# Fitting a minibinder to a Sel1 repeat protein

Picture a tryptophan on a helix, its broad, flat ring set among leucines and alanines. That is our landmark on today's target, a Sel1 repeat family protein from Verrucomicrobiota.

Here is the target: MKSENLLEELEKAHGAPPENLSPALQVLWLAKAGDWEGAHNIAQDMPDPQGAWLHAHLHRQEGDLGNASYWYHRANQPVPSREISIEAEWLDLAAHFTRHSR

And here is the starting binder, 75 residues in three helices: MSSRAEQIKRAMEAIKEDLDEGKEGGKDLNPAEYRFLEILLEFLMEEFENAGENDEEAEQLYQALVEELAAMASG

A model of the two together, with the target as the first chain:
Amino acid sequence: MKSENLLEELEKAHGAPPENLSPALQVLWLAKAGDWEGAHNIAQDMPDPQGAWLHAHLHRQEGDLGNASYWYHRANQPVPSREISIEAEWLDLAAHFTRHSR
Amino acid sequence: MSSRAEQIKRAMEAIKEDLDEGKEGGKDLNPAEYRFLEILLEFLMEEFENAGENDEEAEQLYQALVEELAAMASG
């Protein structure tokens, strides 16, 4: 309930992530806000393996599992189990990149 | 406690360590970073609760993080 309101506020705030966020967090912001193309444009310009990992998540989000598998492999990350939701993966990525994107 | 709930609790602990470390080092988060962390914490606690766990330590940790972020965002 409360997290749904925060998502709505995020979408209304400006549609674009604050430029002060790292590229990884900008990708995750845009993915959560529903701007897949914006997120994808940033992720594809990021260096590997971080770029590949976020790229894989975006393809999984859109349902292109074959492409997603390619990018997970390129990132040296396992393909998430089908039991792991897109939301759960987003949380894991957000927690990881919050700590690693300084 | 389930494996997922334990992972979430560990993530919140790590975030708190990072915030405490930044505070001692004089590092300030910008407003976008506070907002992102607020969103992240809400989703983490929601997932912890969906794992079917009640854990007083996790609730206290979450509340401490919320209070710390609210204080930083208000400043």

Every structure here, and every call on whether binding rises, falls or holds, comes from computation, not measurement.

The landmark is the target's Trp90. The binder lays its second helix across it, while its first helix makes salt bridges to the target's Asp92 and Arg99. Mutations always belong to the binder, and we compare each mutant with the working design, meaning the best so far.

## The second helix and its flanks

Against the target, Q7T with I39L makes for a worse binder in the prediction. Gln7, in the first helix, has no steady contact, and Ile39, in the second, only grazes the target's Leu10. The mutant cannot be placed reliably on the target, and such faint contacts don't tell us why.

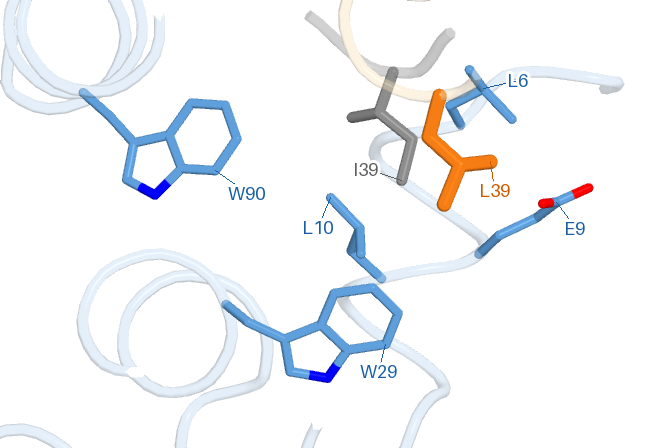
I39L near target Leu6, Leu10, Trp29 and Trp90, with the old side chain gray, the new one orange and target residues blue. The close-ups each come from a single predicted structure, whose polar contacts are dashed; the text goes by what most predictions agree on, which may be fewer bonds.

For the mutant with A14M and L40K, predicted affinity is lower. Ala14 rests against the target's Arg99 and Leu40 against its Ala94, and afterwards the model finds no convincing fit. A charged lysine plausibly suits that nonpolar spot poorly, though the larger methionine may share the blame.

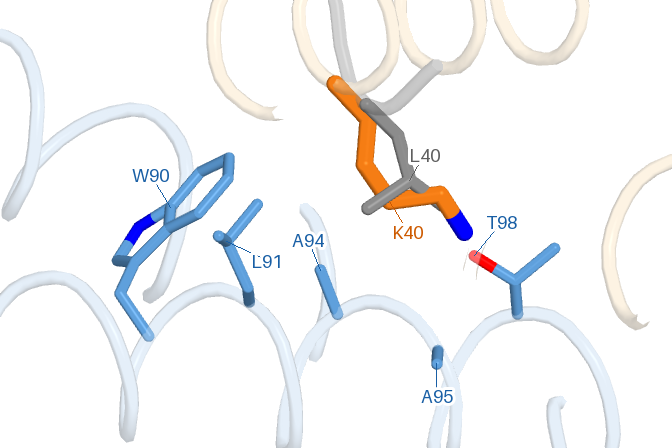
L40K beside target Trp90, Leu91, Ala94 and Ala95.

Give the binder D18S and A32L, and it is expected to bind worse. Serine cannot make Asp18's salt bridge to the target's Arg99, and leucine adds bulk where Ala32 nestles against target Pro18 and Leu21. Either could explain why its placement becomes uncertain.

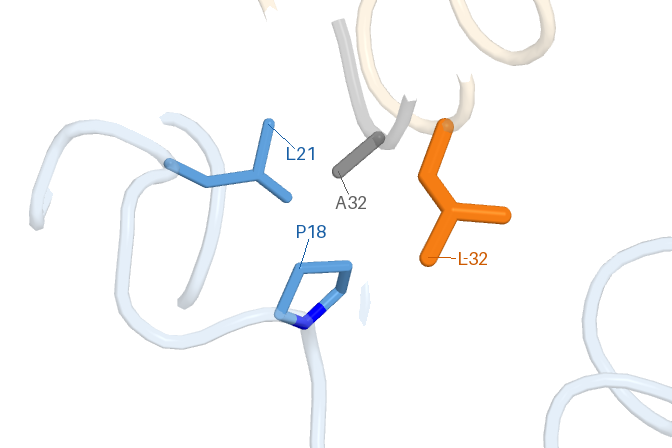
A32L next to target Pro18 and Leu21.

L44I with E47K makes for a poorer predicted binder. Both original residues lean on the target's Leu91 from the second helix. One mutation moves a branch toward the backbone and the other reverses a charge, but with no trustworthy complex we cannot separate their effects.

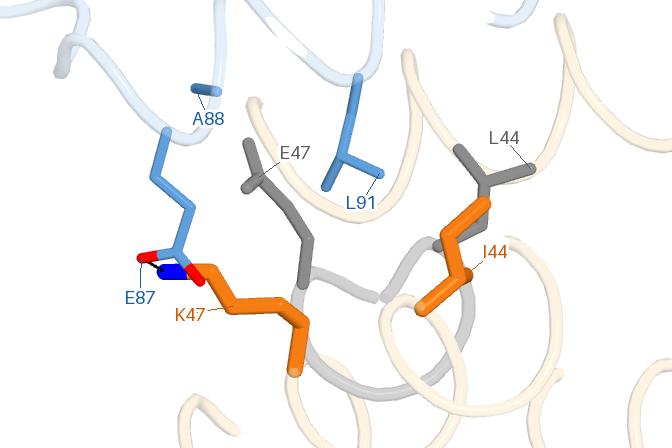
E47K and L44I facing target Glu87, Ala88 and Leu91.

## Arg4 and the middle of the interface

With R4Q, F43A and L65A, computed affinity falls. Arg4 gives up the charge that pairs with the target's Asp92, and Phe43 loses the ring that lies against target Leu7, Lys32, Trp90 and Leu91. Leu65, in the third helix, has no regular contact but may support the fold. The model cannot settle this mutant on the target, and no single mutation stands convicted.

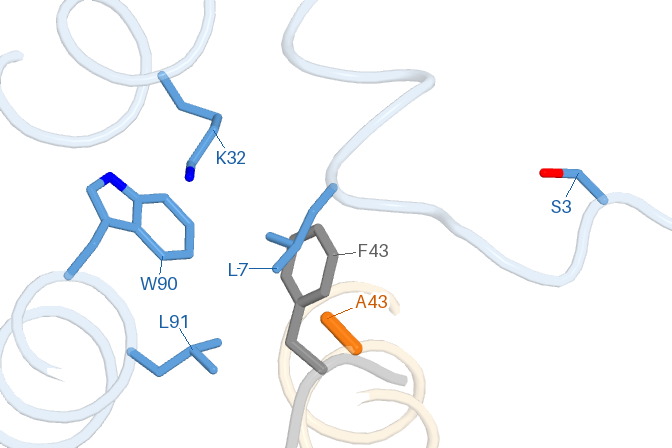
F43A among target Leu7, Lys32, Trp90 and Leu91.

If the binder takes R4N and F43V, we expect it to bind worse. Again the Asp92 salt bridge and the aromatic ring go together, and again the binding geometry is unresolved. A neutral residue at position 4 is one possible cause in both mutants.

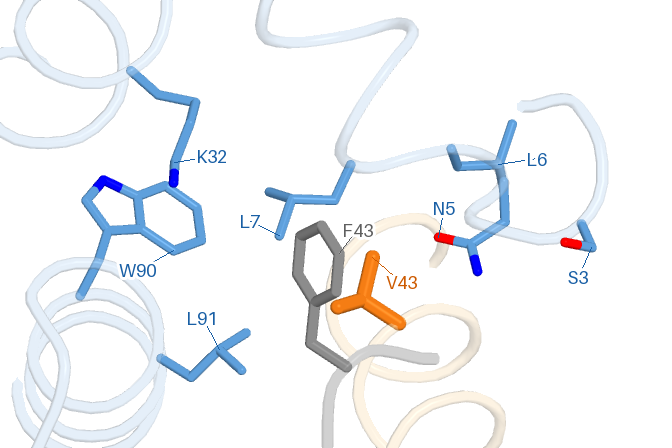
F43V with target Leu6, Leu7, Lys32, Trp90 and Leu91.

The trio R35A, L37G and I39L makes for a weaker binder, as modelled. The original side chains merely brush the target's Glu9, Thr98 and Leu10, respectively. No dependable complex emerges, perhaps because flexible glycine loosens the second helix.

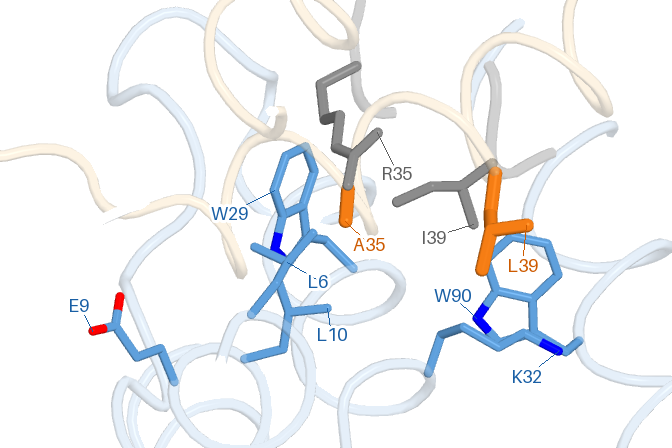
I39L and R35A near target Glu9, Leu10, Trp29 and Trp90.

## Around the target's Pro18 loop

For A32R with E47A, predicted affinity is lower. A long, charged arginine replaces the methyl group against target Pro18 and Leu21, while alanine shortens the reach toward target Leu91. The fit becomes doubtful, and crowding at the loop is a reasonable suspicion.

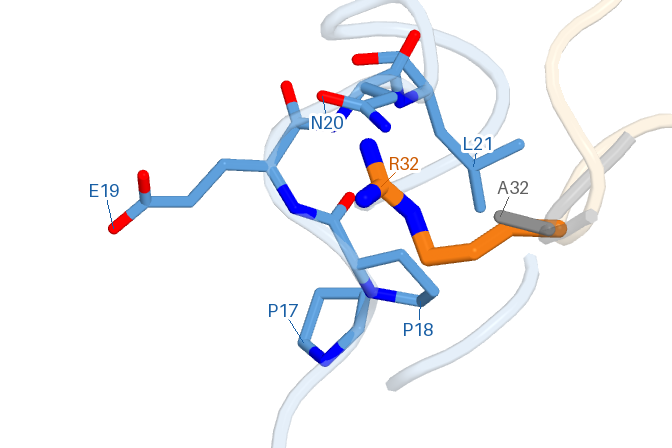
A32R, laid onto the earlier design's pose, beside target Pro18, Asn20 and Leu21.

Give the binder N30T, R35A and L40F, and the prediction is weaker binding. Asn30, in the loop before the second helix, lightly touches the target's Asn20, Arg35 skims its Glu9, and Leu40 sits on its Ala94. Without a reliable structure for the mutant, we cannot say which mutation hurts.

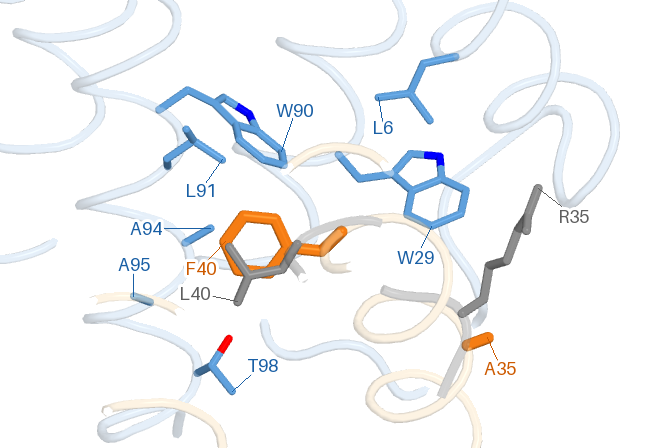
L40F and R35A with target Trp29, Trp90, Leu91 and Ala94.

A32K with E46D also makes for a worse predicted binder, with no clear placement. Glu46 hardly reaches the target's Met1 and Ser3, so shortening it seems the smaller disturbance. Lysine, like leucine and arginine before it, may be too large for the space by target Pro18 and Leu21.

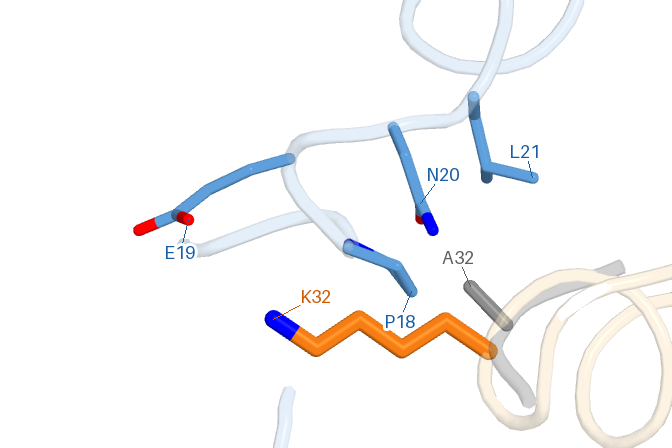
A32K against target Pro18, Asn20 and Leu21.

## The first helix and the rim

For M1S with I15M, predicted affinity is higher, and this becomes the working design. Neither the chain's first residue nor position 15, in the first helix, holds a steady target contact before or after. Elsewhere, the binder's Leu37 now settles against the target's Thr98. The benefit may be indirect, through how the helices sit together, but the contacts leave it largely unexplained.

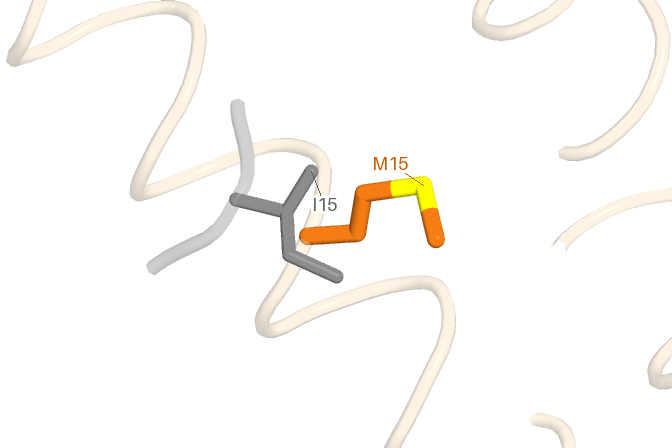
I15M, with no target residue close enough to be drawn.

If this binder receives R4N and I39L, it is expected to bind far worse. In the current model, Arg4 rests on the target's Ala88 and Ile39 on its His14 and Trp29. After the mutations, there is no credible fit. Notice that Arg4 could be contributing through its length as well as its charge.

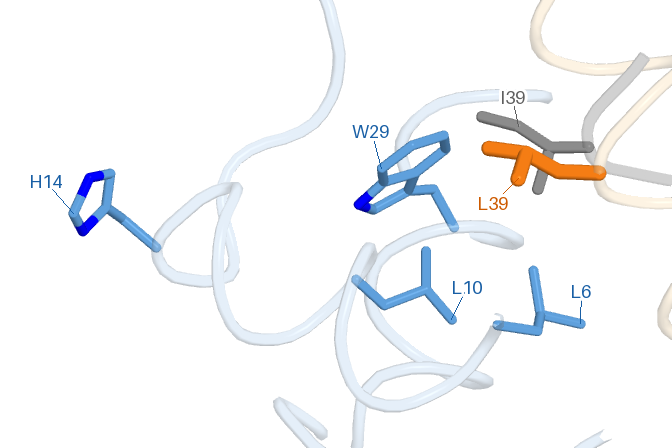
I39L near target Leu6, Leu10, His14 and Trp29.

R4H with E33D makes for a much poorer binder in the model, and its position is again uncertain. Glu33, in the second helix, forms a salt bridge with the target's Arg102. Aspartate keeps the charge but is a carbon shorter, so it may fall short, just as histidine may fail to reach target Ala88.

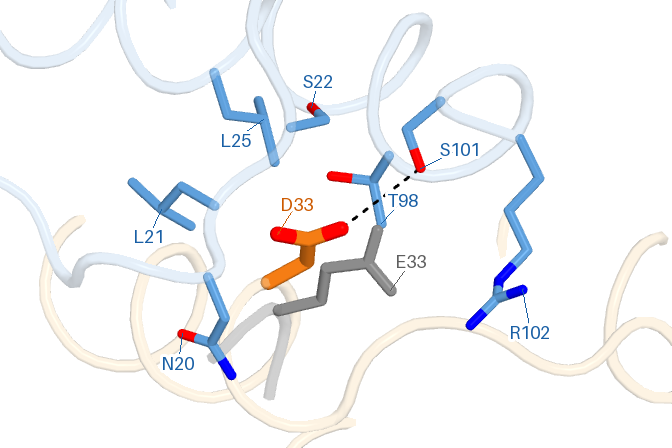
E33D near target Thr98, Ser101 and Arg102.

## The face along Trp29 and Trp90

With I39L, F43A and V66K, predicted affinity is far higher, and we carry all three forward. The binder shifts on the target. Where Ile39 met target His14 and Trp29, Leu39 lies among Leu6, Leu10, Trp29, Lys32 and Trp90. Phe43 was resting on target Lys32, whereas Ala43 sits against Trp90. Position 66, in the third helix, stays out of steady contact. The binder's Leu29, Arg35 and Phe36 also pick up target Arg102, Pro18 and Leu28, respectively.

Now, we have seen both I39L and F43A in losing mutants, but never together. They are one helical turn apart, so removing the ring may let the helix reseat and the leucine reach in. That is an inference, since Lys66 and the earlier mutations are present too.

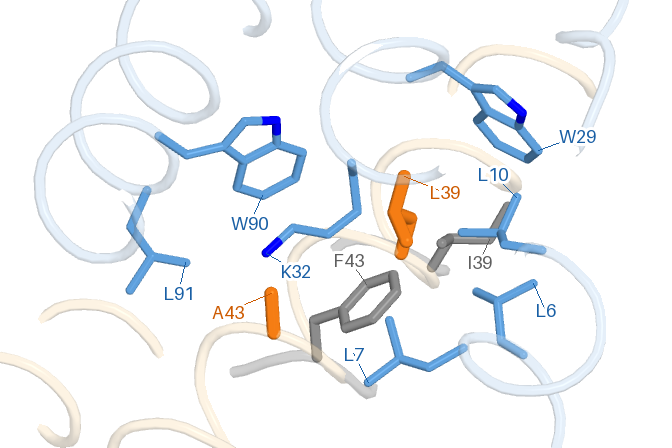
I39L and F43A among target Leu6, Leu10, Trp29, Lys32 and Trp90.

Give this binder R4F and A32V, and we expect far worse binding. Arg4 now only skims target Ala88 and Leu91, while Ala32 is tucked against target Pro18, Asn20 and Leu21. The model loses any firm placement. Even valine may be too bulky here, although we cannot clear the new phenylalanine.

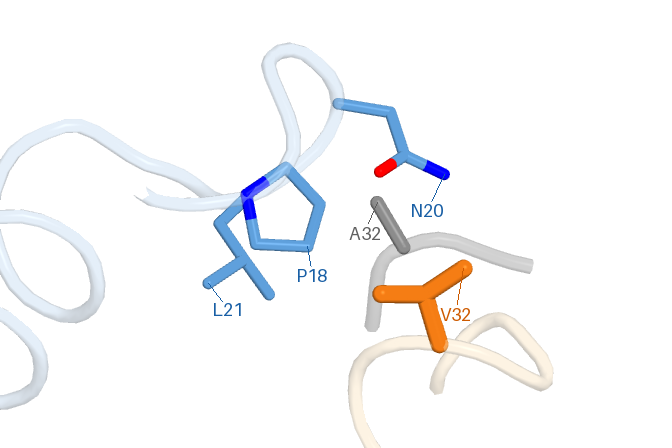
A32V beside target Pro18, Asn20 and Leu21.

R35E, E49D and Y62I together make for a far weaker predicted binder. Arg35 spans the target's Pro18 and Trp29, but the shorter glutamate keeps only Trp29. Position 49 loses a faint touch on target Met1 and Lys2, and position 62, in the third helix, has no steady contact either way.

The losses spread. Asn30 drops its hydrogen bond to the backbone of target Asn20, Phe36 leaves target Thr98, and Glu42 leaves target Leu6. Arginine's long arm may help seat the helix, or losing Tyr62 may disturb the fold.

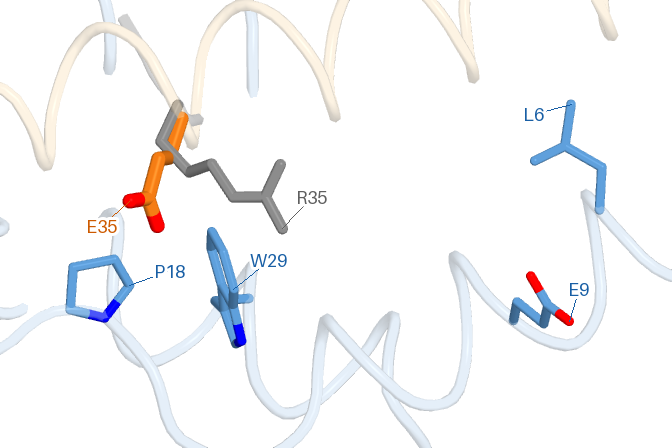
R35E near target Pro18 and Trp29.

For S3K with L40F, computed affinity is higher, and both join the working design. Position 3, in the first helix, has no lasting contact as either residue. Leu40 reached only the target's Ala94, while Phe40 covers Leu91, Ala94 and Ala95. The gain comes even though the binder's Leu29 leaves target Arg102 and its Glu47 approaches the like-charged target Glu87.

Alanines leave room for a broad ring, so Phe40 is the likelier contributor. Remember, though, that L40F was in a losing mutant earlier, with other companions and before the binder shifted.

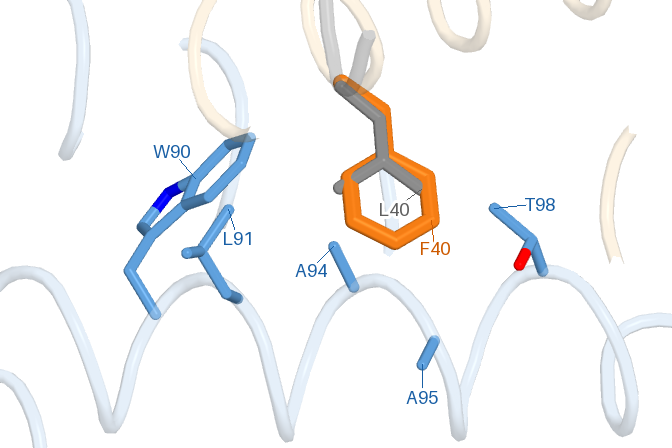
L40F over target Leu91, Ala94 and Ala95.

If the binder is given Q7T, L41F and E42R, it is predicted to bind worse. Thr7 gains a contact with the target's Ala88, position 41 makes no steady contact before or after, and Arg42 loses Glu42's hold on target Leu6.

The first helix actually engages more: Arg10 forms a salt bridge with target Asp92, Ala14 meets target Ala95, and Asp18 hydrogen-bonds to target Thr98. But Phe36 comes off target Trp29, and Leu37 off target Thr98. Apparently, gains at the edge don't repay looser packing in the middle.

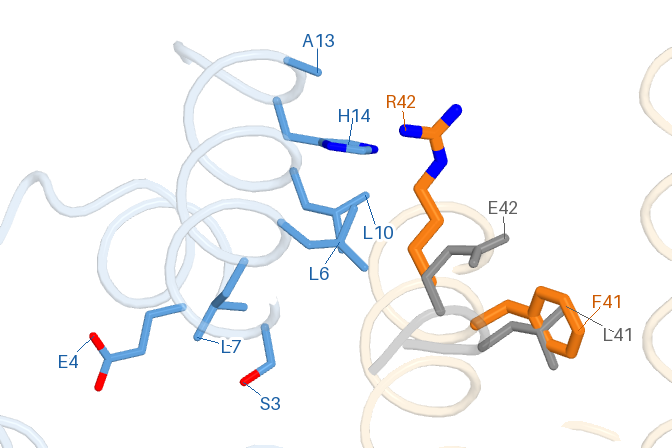
E42R and L41F near target Ser3, Leu6, Leu7 and Leu10.

## What this target asks of a binder

The best design carries M1S, S3K, I15M, I39L, L40F, F43A and V66K. It is predicted to bind far better than the start, with a confidently modelled interface.

Its sequence is: SSKRAEQIKRAMEAMKEDLDEGKEGGKDLNPAEYRFLELFLEALMEEFENAGENDEEAEQLYQALKEELAAMASG

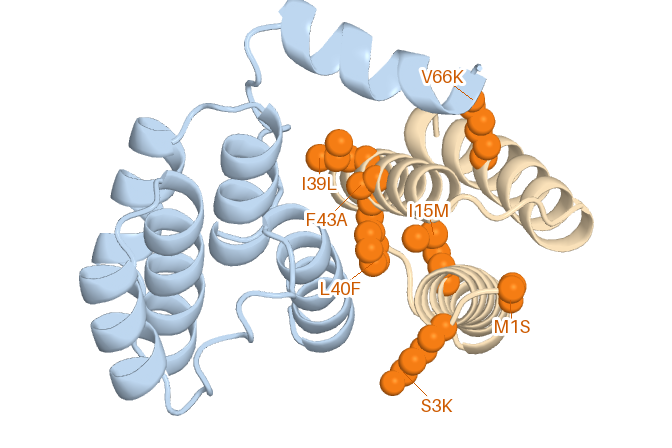
The final complex, with the target pale blue, the binder pale orange and side chains that differ from the start as orange spheres.

The predictions favor one helix with a well-fitted hydrophobic face. At its center, Phe36 spreads across the target's Leu21, Leu25, Leu28, Trp29, Trp90, Ala94 and Thr98. Leucine suits position 39 when paired with a small alanine at 43, both meeting target Trp90. In that setting, an aromatic ring suits position 40, and leucines at 37 and 44 cover target Thr98 and Leu91.

At the target's loop, the models favor Asn30 for its hydrogen bond to the Asn20 backbone, a small Ala32, and a long Arg35 against Pro18. Farther along, Glu42 rests on target Leu6 and Glu47 on target Leu91, though Glu47 sits close to a like charge.

The predictions argue against bulk at 32, lysine at 40, glycine within this helix, and trading central packing for polar contacts at the rim. Every mutant replacing Arg4 also fares worse, although it has no firm contact in the final complex. Since no mutation is tested alone, treat these as preferences of combinations, and judge each side chain together with its neighbors.